Mutating a helical minibinder against a MIP18 family-like protein

A methionine near the target's C-terminus sits among side chains from two helices of an 83-residue minibinder. The target is a MIP18 family-like domain-containing protein from Candidatus Magasanikbacteria, and its sequence may represent one domain. All structures and binding effects here are predicted by computation, not measured.

Target: MKAMAKEQILDRLKNVMDPEVACDIVTMGLVREVNIRDDGSVHIVYTLTSPMCPLGPQIEQDIRSELLSLGIDRVEIELTFDPPWREPEGLRAMMGLSI

Starting binder: SRAERAELRTFRRILFNLLRHLVEELAARSPQARRLREIKERTERELKALFATFNGRNMEEVKERMREKFRAAEAELRRVAAQ

Backbone model:
């Protein structure tokens, strides 16, 4: 039950865009943790490609909106830069840059 | 088409992001930080110029030229950082 819900949450998060690049936060490797608590609340840990990026509040609002559409209204969202963002393994392949 | 132009813009923005992150990483460990930033800025100008050559029908050609520019810039950045 919890494993299916976590997959459903991750699929919905693919609708949340990083406005800087116009690519979703899952593809960009910004989602660090999705934790479903025993009381049904959800804890999301995410990062940004740079600490200088001012778009955190917009991304958090979009995360809350997407989870609300799944009927999840108790959401804790945490931004972290520890560890710093690293390029996700599949991003270069998607761009045609893999060698 | 408008969809292709938007896709090409996203492609360019992702390249800018990768370039910025690479330069930040290299500049933190190299005495050549000023030179690395100059290469980044030149490459960004070149990628913008390539975007401007999109004529509504040549998206894949423009993407490949952008890939070539990015690969050349990455190689140059790594060589300069190693000096």

That methionine is M95. Binder helix 1 runs past it and the target loops bearing V21, T49 and W85, while helix 3 meets the target between R92 and L97. Each design mutates the template, the best binder so far, and is compared with it.

Design 1. L18N and R20K change helix 1, where L18 rests against target E87 and R20 hydrogen-bonds to target T49. The pair is predicted to strongly disfavor binding, and no reliable bound arrangement emerges. Losing a hydrophobic side chain at 18 may be the cause, but the two effects cannot be separated.

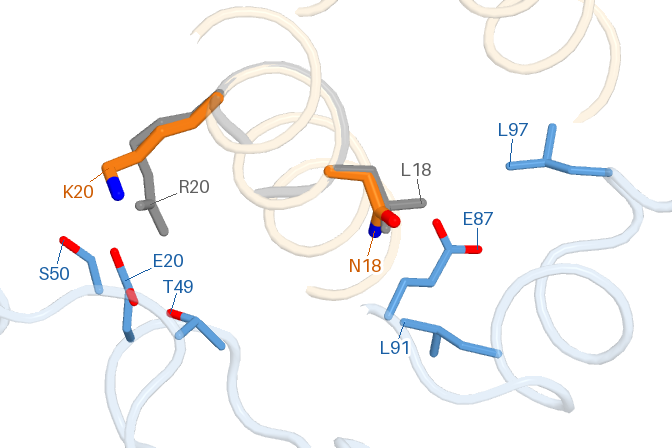
L18N and R20K overlaid on the template's pose near target E20, T49 and E87, with old side chains gray, new ones orange and target residues blue. In every panel, a dashed line is a polar contact in that particular model; the discussion ignores those that don't recur across predictions.

Design 2. R20F and R67F replace two arginines. R20 bonds to target T49, while R67, in helix 3, hydrogen-bonds to the target's M95 backbone and lies against G96 and L97. The variant is predicted to bind far less avidly than the template, and its placement is uncertain. Phenylalanine can make neither hydrogen bond, though either mutation could be responsible.

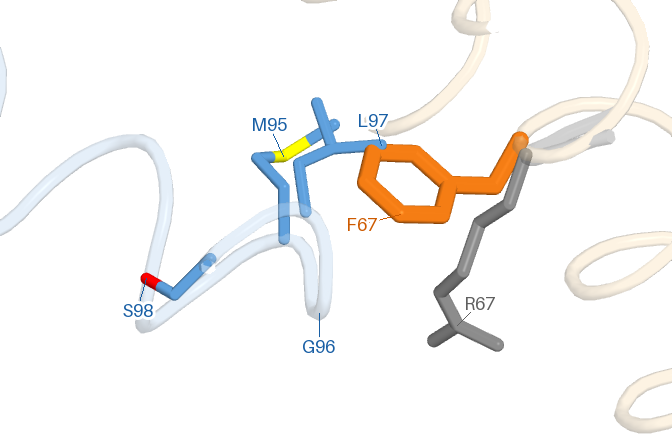
R67F overlaid on the template's pose beside target M95, G96 and L97.

Design 3. L18I rearranges the branching of the side chain touching target E87. It has essentially no effect on predicted binding, and the template stays. I18 packs against target L91 instead. Binder R13, I14 and N17 gain contacts with the target's E20 backbone, M28 and W85, respectively, while R20 loses its bond to T49. A similarly sized hydrophobe appears to serve equally well.

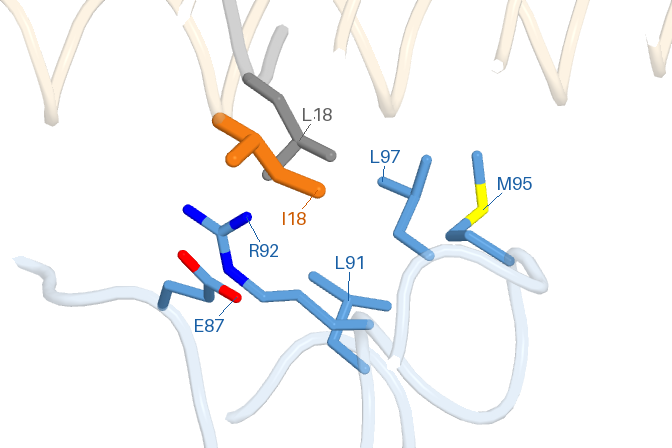
L18I with target E87, L91 and M95.

Design 4. L15V shortens a helix 1 residue that packs against target M95. With this mutation, the binder is expected to bind much worse, and it finds no dependable pose. Valine may fall short of the methionine, and it also suits a helix less well than leucine.

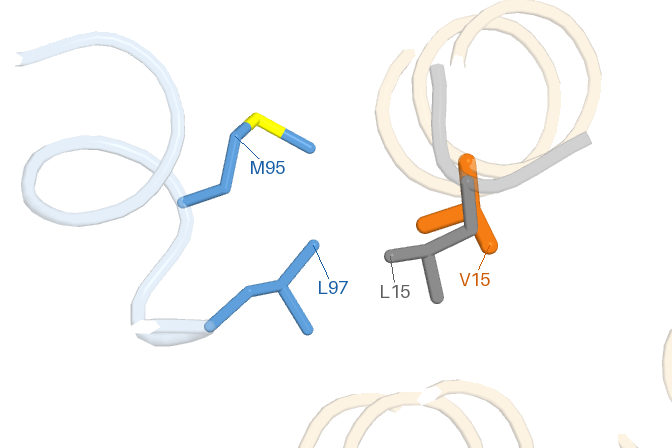
L15V with target M95 and L97.

Design 5. E74G removes the helix 3 side chain that forms a salt bridge with target R92. The mutation strongly disfavors binding in the model, leaving the complex ill-defined. The lost charge pair is a plausible cause, although glycine could also loosen the helix.

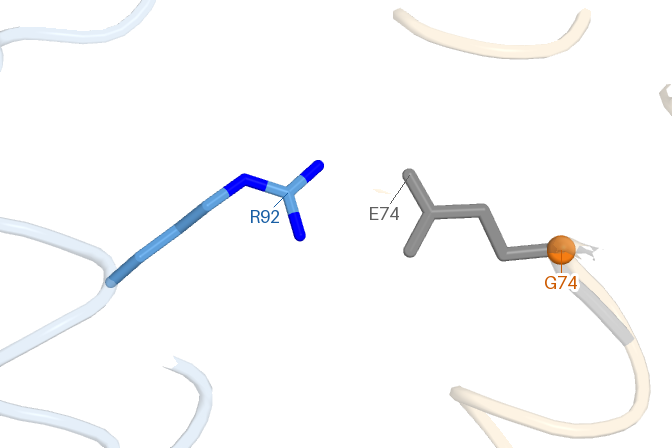
E74G overlaid on the template's pose beside target R92.

Design 6. R67H alters the arginine that reaches the target's M95 backbone, G96 and L97. The variant is expected to bind far less avidly than the template, and no convincing pose is found. Histidine can donate a hydrogen bond but is probably too short to make this one.

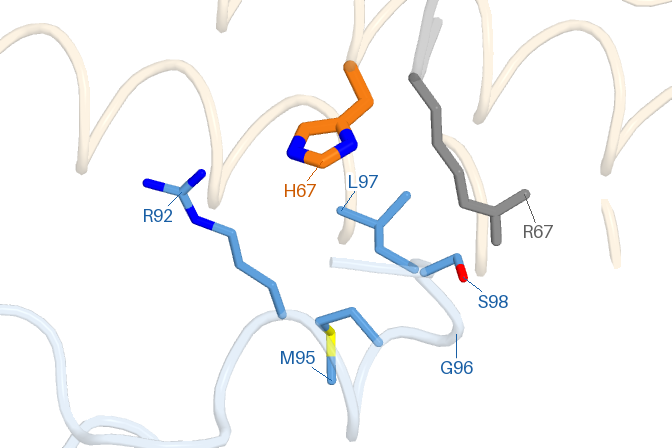
R67H with target M95, G96 and L97.

Design 7. R67F, now alone, puts a nonpolar ring in place of that same arginine. It greatly weakens predicted binding, again without a settled pose. This mutation would suffice to explain design 2, and both ring substitutions suggest that the target's backbone needs a long, flexible hydrogen-bond donor here.

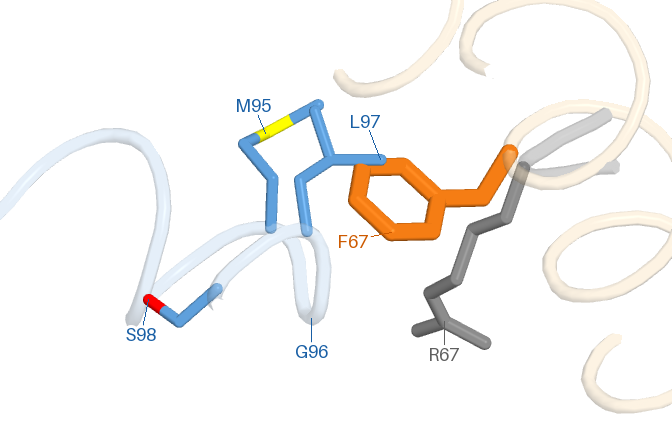
R67F alone, overlaid on the template's pose near target M95, G96 and L97.

Design 8. L18K places a positive charge where leucine touches target E87. With lysine here, the binder is expected to bind much worse, and its position becomes uncertain. Despite the nearby glutamate, the spot seems to call for hydrophobic packing, consistent with its tolerance of isoleucine.

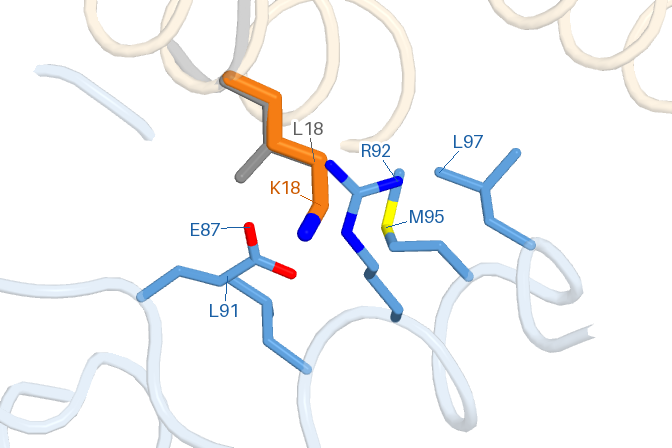
L18K overlaid on the template's pose near target E87, L91 and L97.

Design 9. R20H shortens the residue that hydrogen-bonds to target T49. Its predicted influence on binding is neutral, so it is not carried forward. H20 makes no lasting target contact, while binder H21 gains a bond to the T49 backbone. The arginine's bond looks dispensable or easily replaced.

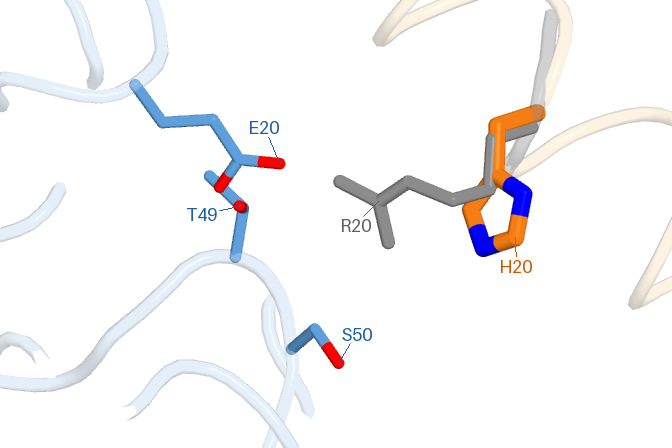
R20H with target E20, T49 and S50.

Design 10. I14F enlarges a helix 1 residue nestled among target C23, L91 and M95. The variant is predicted to bind far less avidly than the template, with no trustworthy pose. The ring is probably too bulky for this hydrophobic hollow.

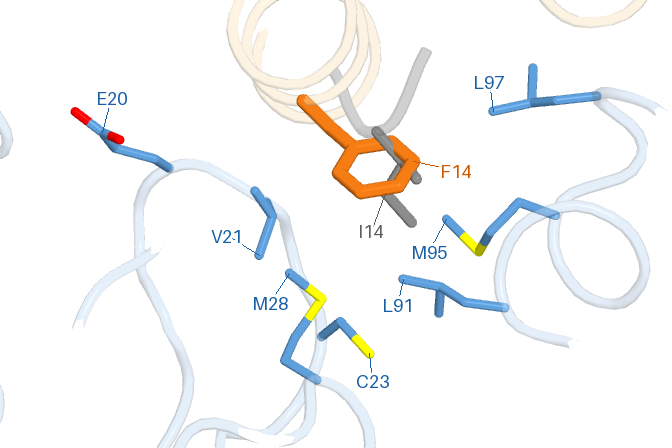
I14F with target C23, M28, L91 and M95.

Design 11. P31G changes a binder loop residue with no persistent target contact. Computed binding is essentially unaffected, and the template stays. Glycine also remains clear of the target, so any added flexibility seems to matter little.

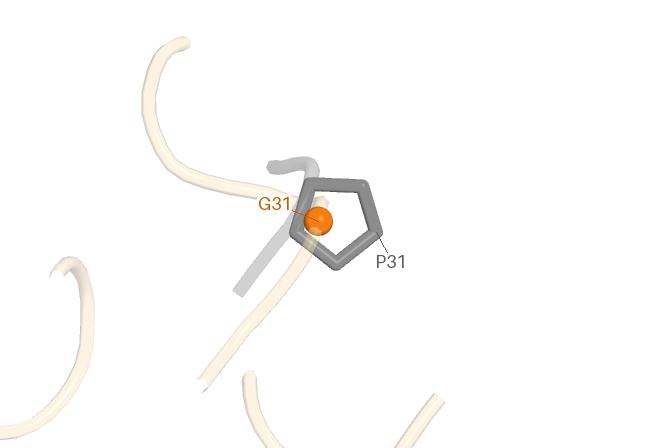
P31G, with no target residue close enough to draw.

Design 12. N17L replaces a helix 1 asparagine that both touches and hydrogen-bonds to target T49. With leucine here, the binder is expected to bind better, and this design becomes the template. L17 packs against target T49 and W85, and binder I14 gains contact with target V21. R20 loses its bond to T49 and, in the new template, pairs with target E20. Covering the tryptophan with a nonpolar side chain probably outweighs the lost hydrogen bonds.

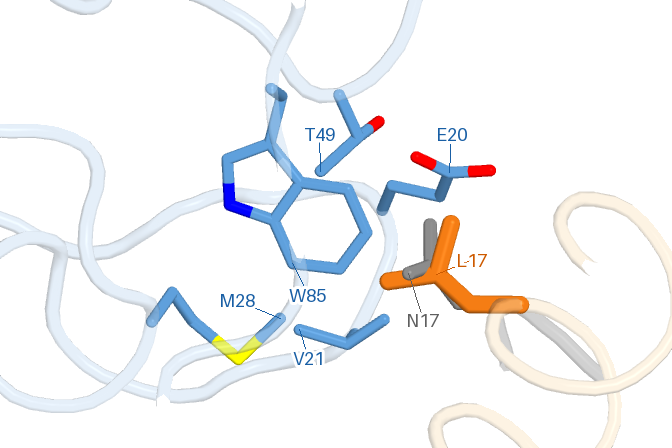
N17L with target V21, T49 and W85.

Design 13. R13Y changes the helix 1 arginine lying against target V21. The mutation is predicted to disfavor binding and is dropped. Y13 keeps the V21 contact, and it touches and hydrogen-bonds to target E20, but binder R20 loses its salt bridge to that glutamate. Removing positive charge near E20 may cost more than the new contacts return.

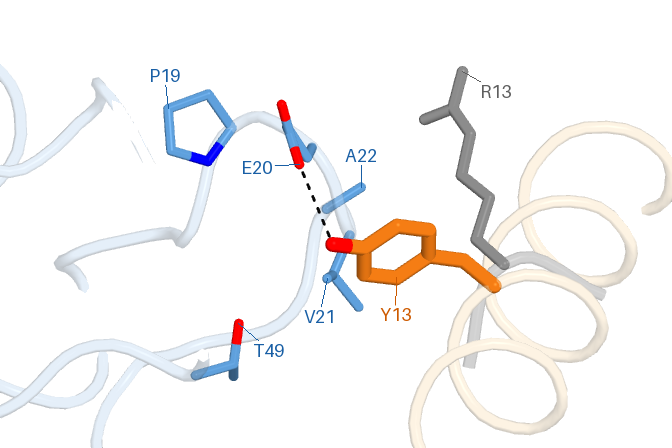
R13Y with target E20, V21 and A22.

Design 14. R20Y replaces the arginine now paired with target E20. The variant is expected to bind about as well as the template, which is retained. Y20 has no stable target contact. The salt bridge thus seems to contribute little, and its loss alone is unlikely to explain design 13.

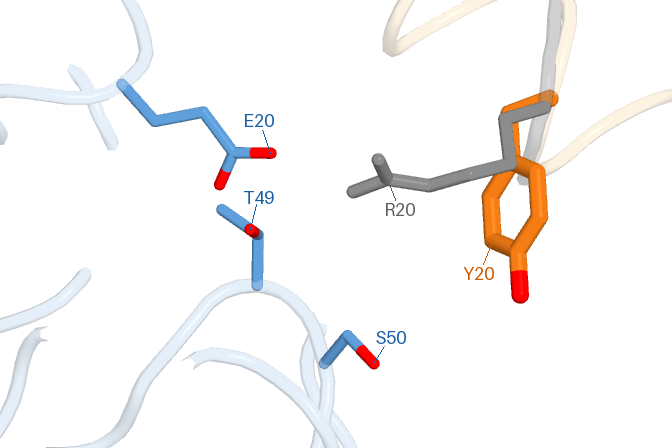
R20Y with target E20, T49 and S50.

Design 15. V62I slightly enlarges a helix 3 residue that lies off the interface. It has no appreciable effect on predicted binding and is not kept. I62 does not engage the target either, and the binder apparently accommodates the extra carbon.

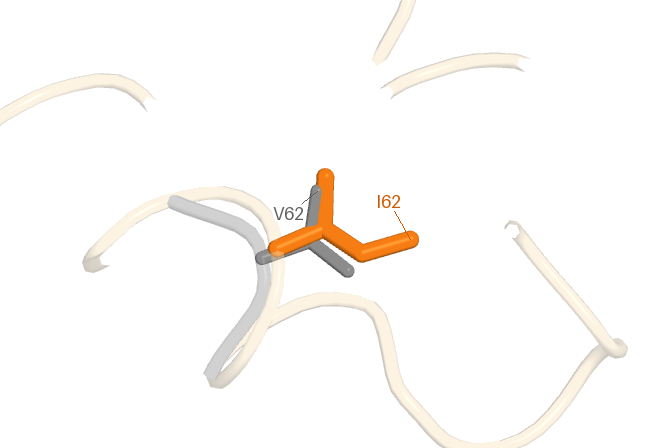
V62I, with no target residue in drawing range.

Design 16. L18K returns, this time beside L17, with L18 still touching target E87. Given this mutation, the binder is expected to bind much worse, and no clear pose results. The neighboring leucine does not appear to offset a charge in this packing position.

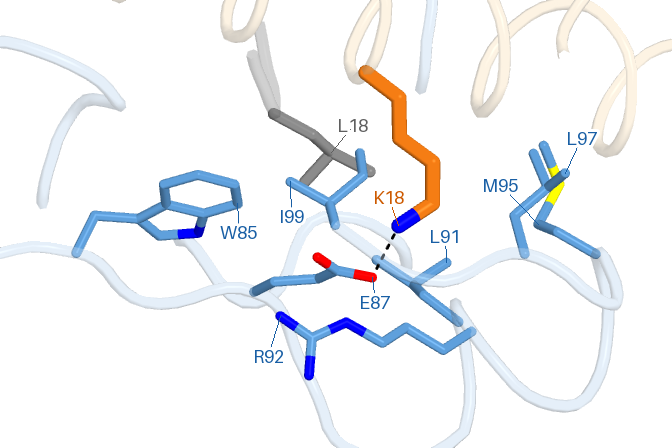
L18K with target W85, E87 and L91.

Design 17. T10I and F11M alter adjacent helix 1 residues. T10 hydrogen-bonds to the target's V21 backbone, and F11 packs against target M95. Together the mutations disfavor binding in the model and are dropped. I10 touches target A22 but cannot make the hydrogen bond. M11 still meets M95, while binder L15 loses contact with it. Either the missing bond or looser packing around M95 could be responsible.

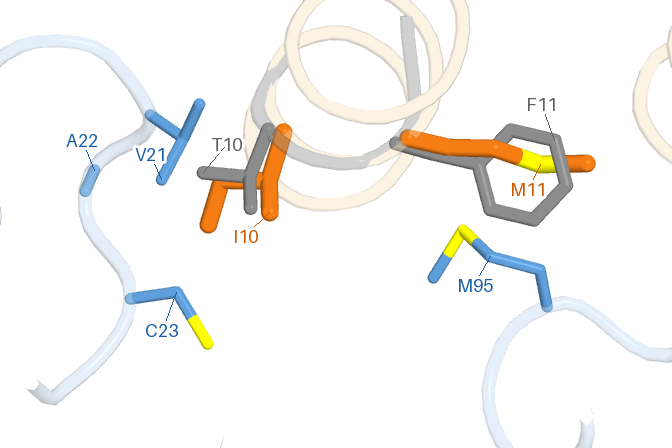
T10I and F11M with target V21, A22 and M95.

Design 18. E25D shortens a helix 1 residue with no regular target contact, and R71E reverses the charge of a helix 3 residue that only grazes target G96. The variant is predicted to bind more avidly than the template, and both mutations are kept. D25 stays off the interface. E71 packs against target L97 and hydrogen-bonds to both the backbone and side chain of S98, while binder L15 gains contact with L97. A carboxylate suits these hydrogen-bond donors, making R71E the likelier contributor, though neither mutation is tested alone.

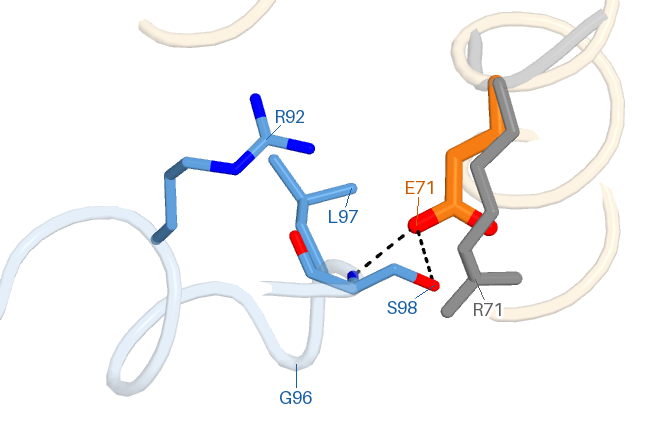
R71E with target G96, L97 and S98.

The best design overall is design 18, carrying N17L, E25D and R71E. It is predicted to bind far better than the starting binder, with a confidently modelled interface.

Final binder: SRAERAELRTFRRILFLLLRHLVEDLAARSPQARRLREIKERTERELKALFATFNGRNMEEVKERMREKFEAAEAELRRVAAQ

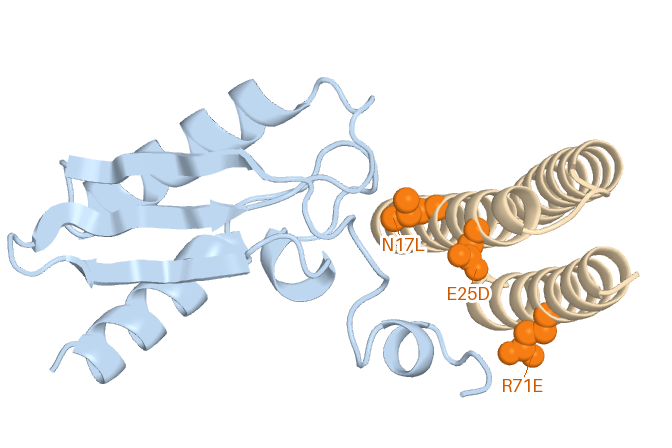
The final complex, with the target pale blue, the binder pale orange and side chains that differ from the start as orange spheres.

For this target, the predictions favor a closely fitted hydrophobic face on helix 1. Binder F11, I14 and L15 surround target M95, leucine at 17 covers T49 and W85, and position 18 takes leucine or isoleucine. Nearby, the best design retains T10 on the target's V21 backbone, R13 against V21, and H21 against W85 and the T49 backbone.

On helix 3, the predictions favor a long donor, R67, for the target's M95 backbone and an acid, E74, opposite R92. F70 packs against target L97, and glutamate at 71 probably helps by engaging S98. Binder positions 20, 31 and 62 tolerate the single mutations tried. The predictions argue against rings at 13, 14 or 67, valine at 15, lysine at 18, glycine at 74, and T10I combined with F11M.